Biochemist: The starting design is a nanobody against a MobB domain-containing protein from Bacillales.

The target sequence is: MDVNLPILQLAGYQNSGKTTAAQILIKRAVKEGFQLGSIKHHGHGGEPDGTRLTKDSHKHLQAGAAVSAVEGNGMLQLSNQKGHWTLDQLIVIYQGLEVDGILVEGYKMAHYSKIVMIGKQEDTLLLSELTNIVAVIRDKTVKIDETSFPVFTREEEEKYSRWFIDFLRG

The nanobody sequence is: QVQLQESGGGLVQAGGSLRLSCAASGTISSISRTGWYRQAPGKEREFVATITRSGSTLYADSVKGRFTISRDNAKNTVYLQMNSLKPEDTAVYYCAVFIRGRGLTEYWGQGTQVTVSS

Computed backbone of the complex, before any changes:
Amino acid sequence: MDVNLPILQLAGYQNSGKTTAAQILIKRAVKEGFQLGSIKHHGHGGEPDGTRLTKDSHKHLQAGAAVSAVEGNGMLQLSNQKGHWTLDQLIVIYQGLEVDGILVEGYKMAHYSKIVMIGKQEDTLLLSELTNIVAVIRDKTVKIDETSFPVFTREEEEKYSRWFIDFLRG
Amino acid sequence: QVQLQESGGGLVQAGGSLRLSCAASGTISSISRTGWYRQAPGKEREFVATITRSGSTLYADSVKGRFTISRDNAKNTVYLQMNSLKPEDTAVYYCAVFIRGRGLTEYWGQGTQVTVSS
Repeated sequence: MDVNLPILQLAGYQNSGKTTAAQILIKRAVKEGFQLGSIKHHGHGGEPDGTRLTKDSHKHLQAGAAVSAVEGNGMLQLSNQKGHWTLDQLIVIYQGLEVDGILVEGYKMAHYSKIVMIGKQEDTLLLSELTNIVAVIRDKTVKIDETSFPVFTREEEEKYSRWFIDFLRG
Repeated sequence: QVQLQESGGGLVQAGGSLRLSCAASGTISSISRTGWYRQAPGKEREFVATITRSGSTLYADSVKGRFTISRDNAKNTVYLQMNSLKPEDTAVYYCAVFIRGRGLTEYWGQGTQVTVSS
């Protein structure tokens, strides 16, 4: 499947600053006039908080529908028989929407371009485990050897958000 | 190839209104969104407003409630209605169109001057 959108993951361990970085990048994209989509993996089991579920929405799946949609007031729920959605499936859905790019929080083992968040020294193992690393955002106390991609500290918000705008432009 | 022609700039008193127009021609079927940006003397170009094919809009905080972006598909023209103008709105206003791809392809107009006198 050819994906005709810039896609950037923010990958890292719990408490590495992913959510804060995501918010900074989204705010910068909006400030620059970009229509940005976002995806976050819900890390604990069960349904995401605040979702609307009714007995009628479950009945279509129970009857055998492969996928069931419920829409109201701009809130869309999609449910399937497997009980999960892959990142690739979510990106395909986004290709039908009016976005300029997609920021993905999580899914660290996926193959898209990613910023790796490094919160502490032992997290640097991710740099050898993950693929398609295009930048790093590190805690200031973490030492990282010379790399082929830019390395920012968490405090360098203007620099890494400007880098992100360049990434969206390609 | 997309060509853009801005019009509607000029001199106006604070509190007044202007409407900018951006007419697009060429291979316009691939445009995903159109926007207005501005550049004041000595400042970087900044975002003002954008509109998608479906009509979804986004505004810079500094212009919300005062500026309205709209589109006339029959004329392939995007408008920026600017009300309650302030001296700090003084800038060259640029129309830009954006085409999805591996990265965004951008086409820019030549700009139209807006000057708001106090």

How does it sit?

Structural biologist: The structures are modelled, and every effect on binding is a prediction rather than a measurement. Numbering runs sequentially along each chain, without an antibody scheme. The binder's CDR1 reaches target G33 and D100, CDR2 gathers around target E98, and CDR3 spans target L5, F34 and R169.

Biochemist: The first trial is binder R33->H. This CDR1 arginine salt-bridges target D100 and hydrogen-bonds to the target's G33 backbone. Does the variant gain or lose affinity?

Structural biologist: It loses a great deal of predicted affinity, and no reliable pose emerges. Histidine, shorter and mostly neutral, probably cannot replace those links.

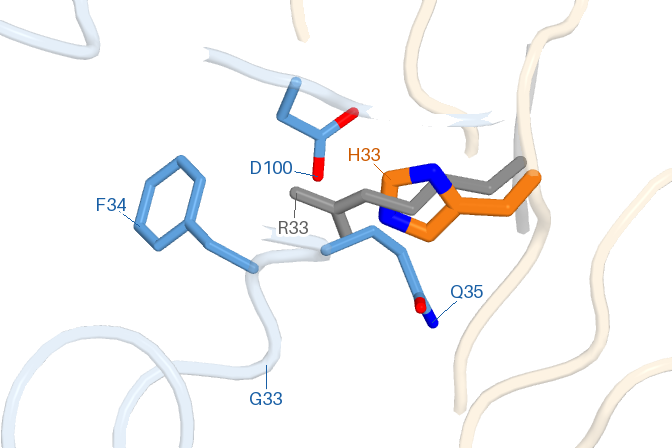
Binder R33->H near target G33 and D100, with the old side chain gray, the new one orange and target residues blue. Dashes in these pictures mark polar contacts in a single prediction; the text counts only contacts that most of the models share.

Biochemist: Binder S32 in CDR1 grazes target D100, while L104 in CDR3 rests against target F34 and D100. Tell me if S32->H with L104->I compromises binding.

Structural biologist: It doesn't; predicted binding strengthens, making this the running best. H32 meets target E98 and hydrogen-bonds to D100 and the V99 backbone. I104 keeps leucine's partners and adds target L168, including a backbone hydrogen bond. Either mutation could be responsible.

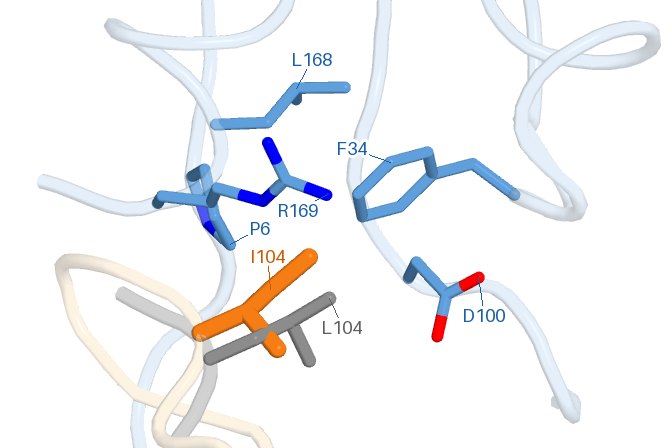
Binder L104->I near target F34, D100 and L168.

Biochemist: Would R53->Q with I104->T hurt the grip? Binder R53 bonds to target E98 through its backbone, and I104 has the contacts you just described.

Structural biologist: Yes, it is expected to weaken binding. Q53 keeps the backbone bond, but T104 only skims the target. A small polar residue probably suits the hydrophobic patch at target F34 and L168 poorly, though its effect isn't isolated.

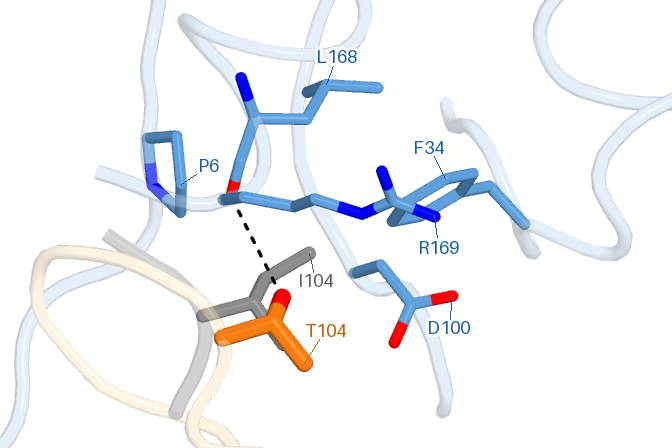
Binder I104->T near target F34, D100 and L168.

Biochemist: Binder R33->K keeps the charge facing target G33 and D100. Is affinity gained or lost against the running best?

Structural biologist: Predicted affinity is lost. Lysine retains arginine's contacts, but binder Y37 loses its bond to the target's E32 backbone, and binder I104 loosens from target F34 and D100. Arginine's shape may help seat the wider interface.

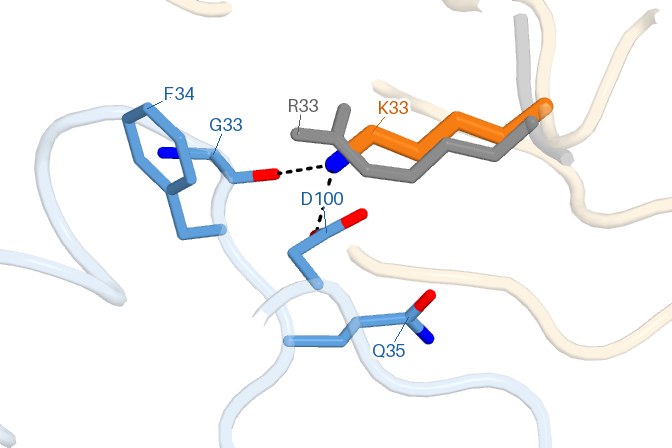
Binder R33->K near target G33 and D100.

Biochemist: Binder R102 in CDR3 only brushes target N4, L5 and P6. Does R102->L compromise binding?

Structural biologist: Yes, modelled binding suffers. Leucine touches that stretch just as lightly, so the contacts don't explain the loss.

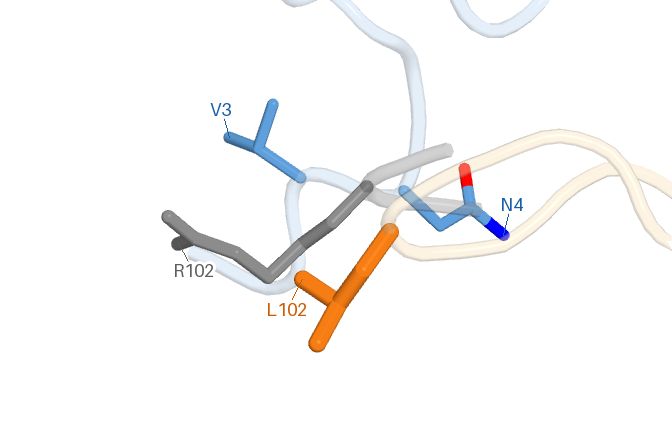
Binder R102->L near target V3 and N4.

Biochemist: Binder G101 skims target N4 through P6, and G103 skims target P6 and L168 through G170. Would G101->T with G103->R loosen the grip?

Structural biologist: Yes, the predicted grip weakens, even though T101 hydrogen-bonds to the target backbone at L5 and R103 does so at G170. The loop may need glycine's flexibility at one of these positions.

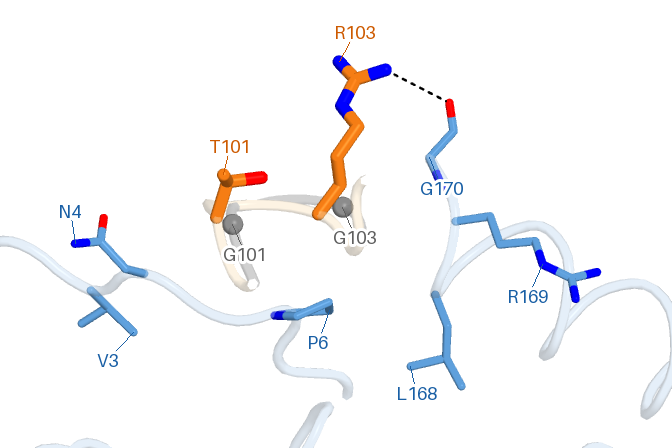
Binder G101->T and G103->R near target N4, P6 and G170.

Biochemist: Take binder G103->K alone, at that same lightly touching glycine. Does it gain or lose affinity?

Structural biologist: It gains predicted affinity and is carried forward. K103 lies against target R169 and G170, and binder I104 adds a backbone bond to G170. A long side chain seems to fit beside the target's C-terminus, which casts suspicion on G101->T in the previous trial.

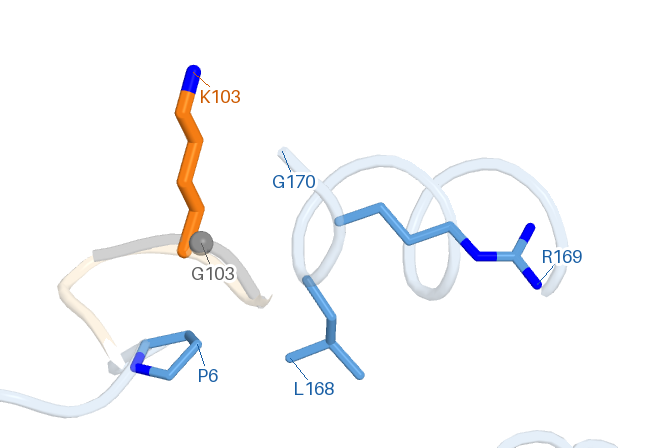
Binder G103->K near target L168, R169 and G170.

Biochemist: Binder T52 hydrogen-bonds to target E98, which R53 now only grazes. Binder R100 rests on target L5 and bonds to the backbone of Q95, L97 and V99. Tell me if T52->I, R53->L and R100->K together compromise binding.

Structural biologist: Yes, computed binding is compromised. I52 and K100 still touch the target but lose those hydrogen bonds, and L53 has no lasting contact. The missing bonds are a plausible cause, though no single mutation can be blamed.

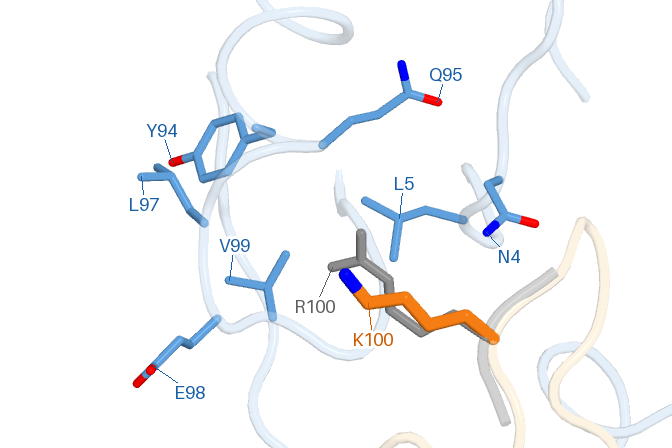
Binder R100->K near target L5, Q95, L97 and V99.

Biochemist: Would binder R100->H with R102->L hurt the grip? The first arginine holds those backbone groups, and the second brushes target V3 through P6.

Structural biologist: Yes, it is predicted to weaken greatly. H100 bonds to target V99 and D100 but not Q95 or L97, while L102 stays peripheral. Histidine's shorter reach probably compounds the cost of R102->L.

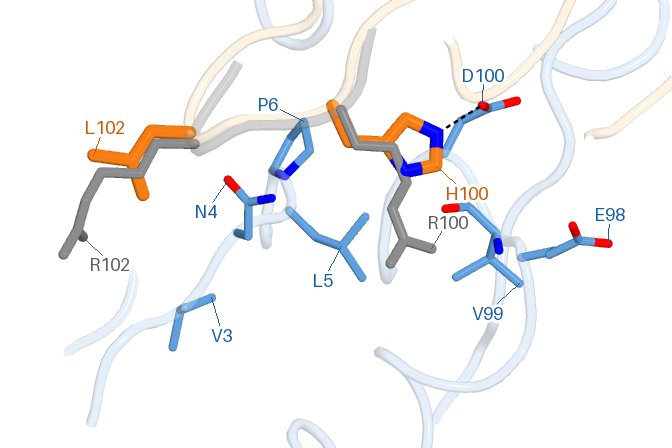
Binder R100->H and R102->L near target L5, V99 and D100.

Biochemist: Binder S56 in CDR2 lightly touches target E98. Does S56->L raise or lower affinity?

Structural biologist: It lowers predicted affinity. L56 reaches target L97 and Q35, but binder T52 and S54 lose hydrogen bonds to target E98. The extra bulk seems to displace CDR2.

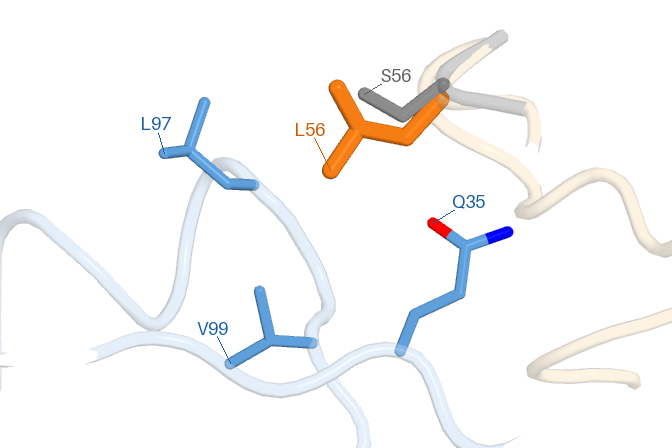
Binder S56->L near target Q35 and L97, with the old binder laid onto the new pose.

Biochemist: Binder R100 holds the target backbone, G101 skims target N4 through P6, and E106 salt-bridges target R169. Do R100->S, G101->L and E106->Y together compromise binding?

Structural biologist: Yes, severely in the prediction, with no dependable pose. Removing the arginine's bonds and the salt bridge together may leave CDR3 unanchored.

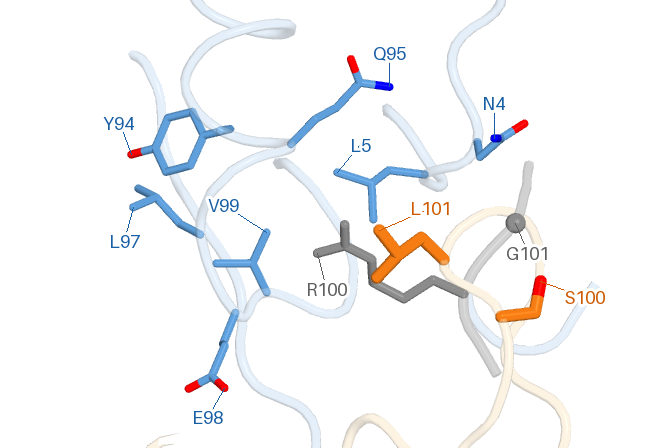
Binder R100->S and G101->L near target L5, Q95 and L97.

Biochemist: Binder H32 leans on target E98, and binder S54 hydrogen-bonds to it. Would H32->E with S54->I hurt the grip?

Structural biologist: Yes, modelled binding weakens sharply. The new glutamate finds no stable partner, and I54 touches E98 without bonding. Repulsion from this acidic loop and the loss of serine's hydroxyl may both contribute.

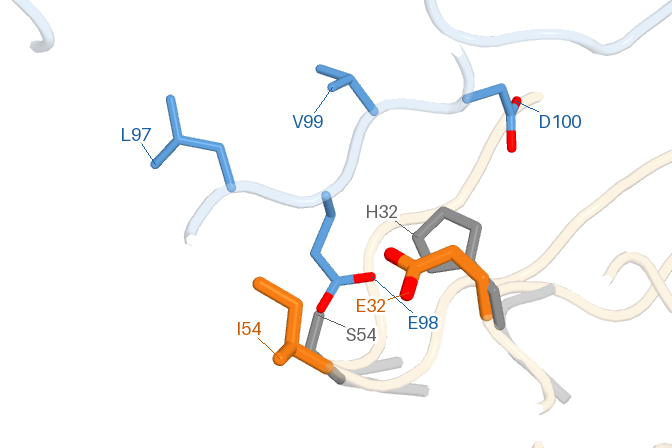
Binder H32->E and S54->I near target E98 and D100.

Biochemist: Binder L58 in CDR2 now grazes target V30 and Q35, while binder I28 and T105 make no lasting contact. Does the variant with I28->T, L58->R and T105->I gain or lose affinity?

Structural biologist: It gains predicted affinity and becomes the running best. R58 hydrogen-bonds to target Q35 and the backbone of V30, G33 and F34, where a helix ends and carbonyls are likely exposed. T28 and I105 stay off the interface, so R58 is the likeliest contributor, though it isn't isolated.

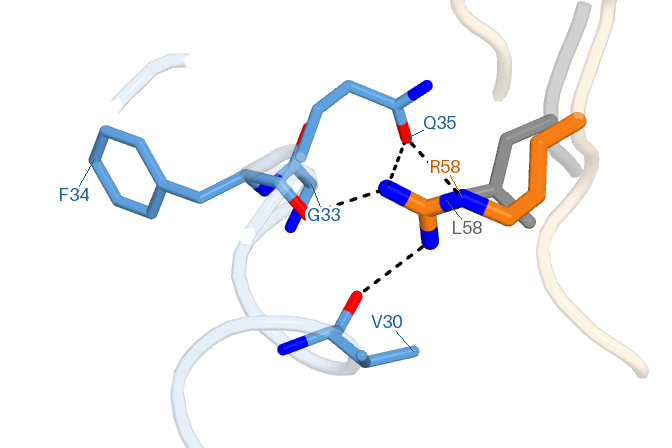
Binder L58->R near target V30, G33, F34 and Q35.

Biochemist: Binder R58 holds that helix end, and G101 now pairs with the backbone of target N4 and L5. Tell me if R58->L with G101->T compromises binding.

Structural biologist: Yes, predicted binding falls steeply. L58 merely brushes target Q35, and T101 keeps the bond to L5 but not N4. Both losses could matter.

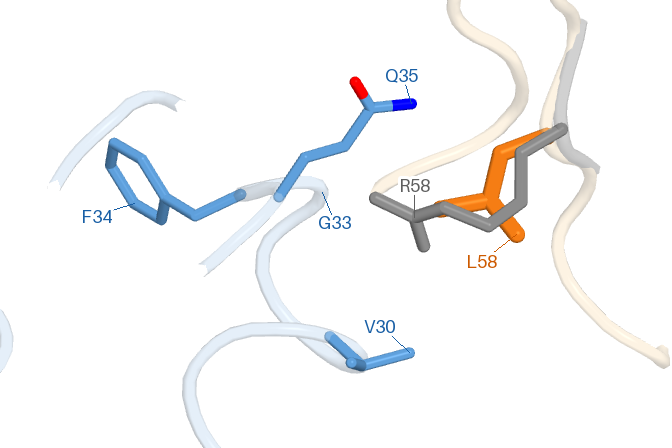
Binder R58->L near target V30, G33, F34 and Q35.

Biochemist: Binder R33 still links target G33 and D100. Would R33->E hurt the grip?

Structural biologist: Yes, it is expected to weaken drastically, and no credible pose remains. Glutamate probably repels D100. Taken with histidine and lysine, this suggests that positive charge matters most here and arginine's shape adds to it.

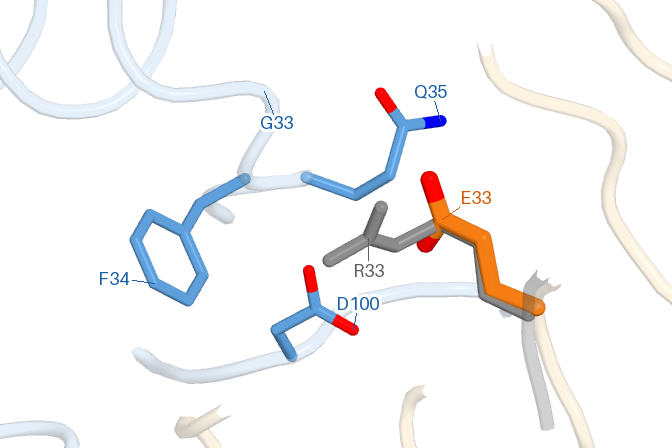
Binder R33->E near target G33 and D100, with the variant laid onto the earlier design's pose.

Biochemist: Binder S54 bonds to target E98 through both backbone and hydroxyl, and G101 pairs with target N4 and L5. Does S54->A with G101->R gain or lose affinity?

Structural biologist: It suffers a large predicted loss. A54 lacks the hydroxyl bond, and R101 loses the backbone bond to N4. Either could account for the drop.

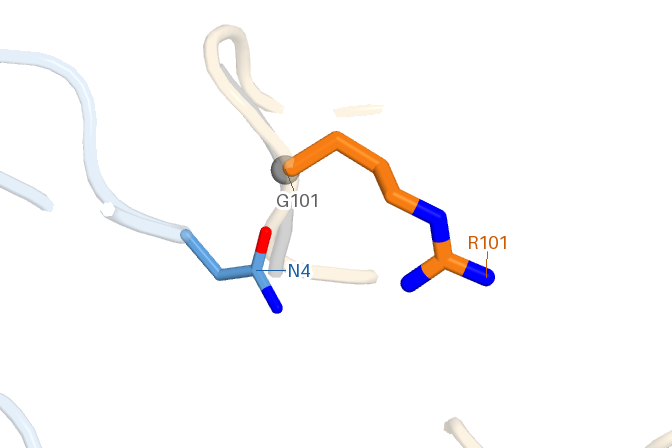
Binder G101->R near target N4.

Biochemist: Which design is best overall?

Structural biologist: The one carrying I28->T, S32->H, L58->R, G103->K, L104->I and T105->I. It is predicted to bind far better than the start, with a confidently modelled interface.

Its sequence is: QVQLQESGGGLVQAGGSLRLSCAASGTTSSIHRTGWYRQAPGKEREFVATITRSGSTRYADSVKGRFTISRDNAKNTVYLQMNSLKPEDTAVYYCAVFIRGRKIIEYWGQGTQVTVSS

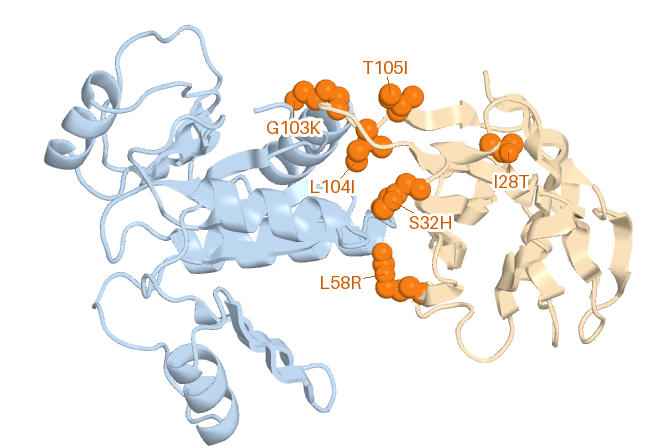
The whole final complex, with the target pale blue, the binder pale orange and side chains that differ from the start as orange spheres.

Biochemist: What does this target want from a binder?

Structural biologist: The predictions favor hydrogen-bond donors for its acidic loop and exposed backbone. Binder R33 pairs with target D100, binder R58 and R100 reach backbone carbonyls, and the small hydroxyl residues T52 and S54 hold target E98, with binder H32 alongside. In CDR3, they favor glycine at 101, arginine over leucine at 102, lysine at 103 beside the target's C-terminus, and hydrophobic isoleucine at 104 against target F34 and L168. Binder E106 keeps its salt bridge to target R169.

They disfavor acidic residues at binder 32 and 33, shorter replacements for the anchoring arginines, and bulk at 56 or 101. Several of these preferences rest on combined mutations, so they are less certain than the one for arginine at 33.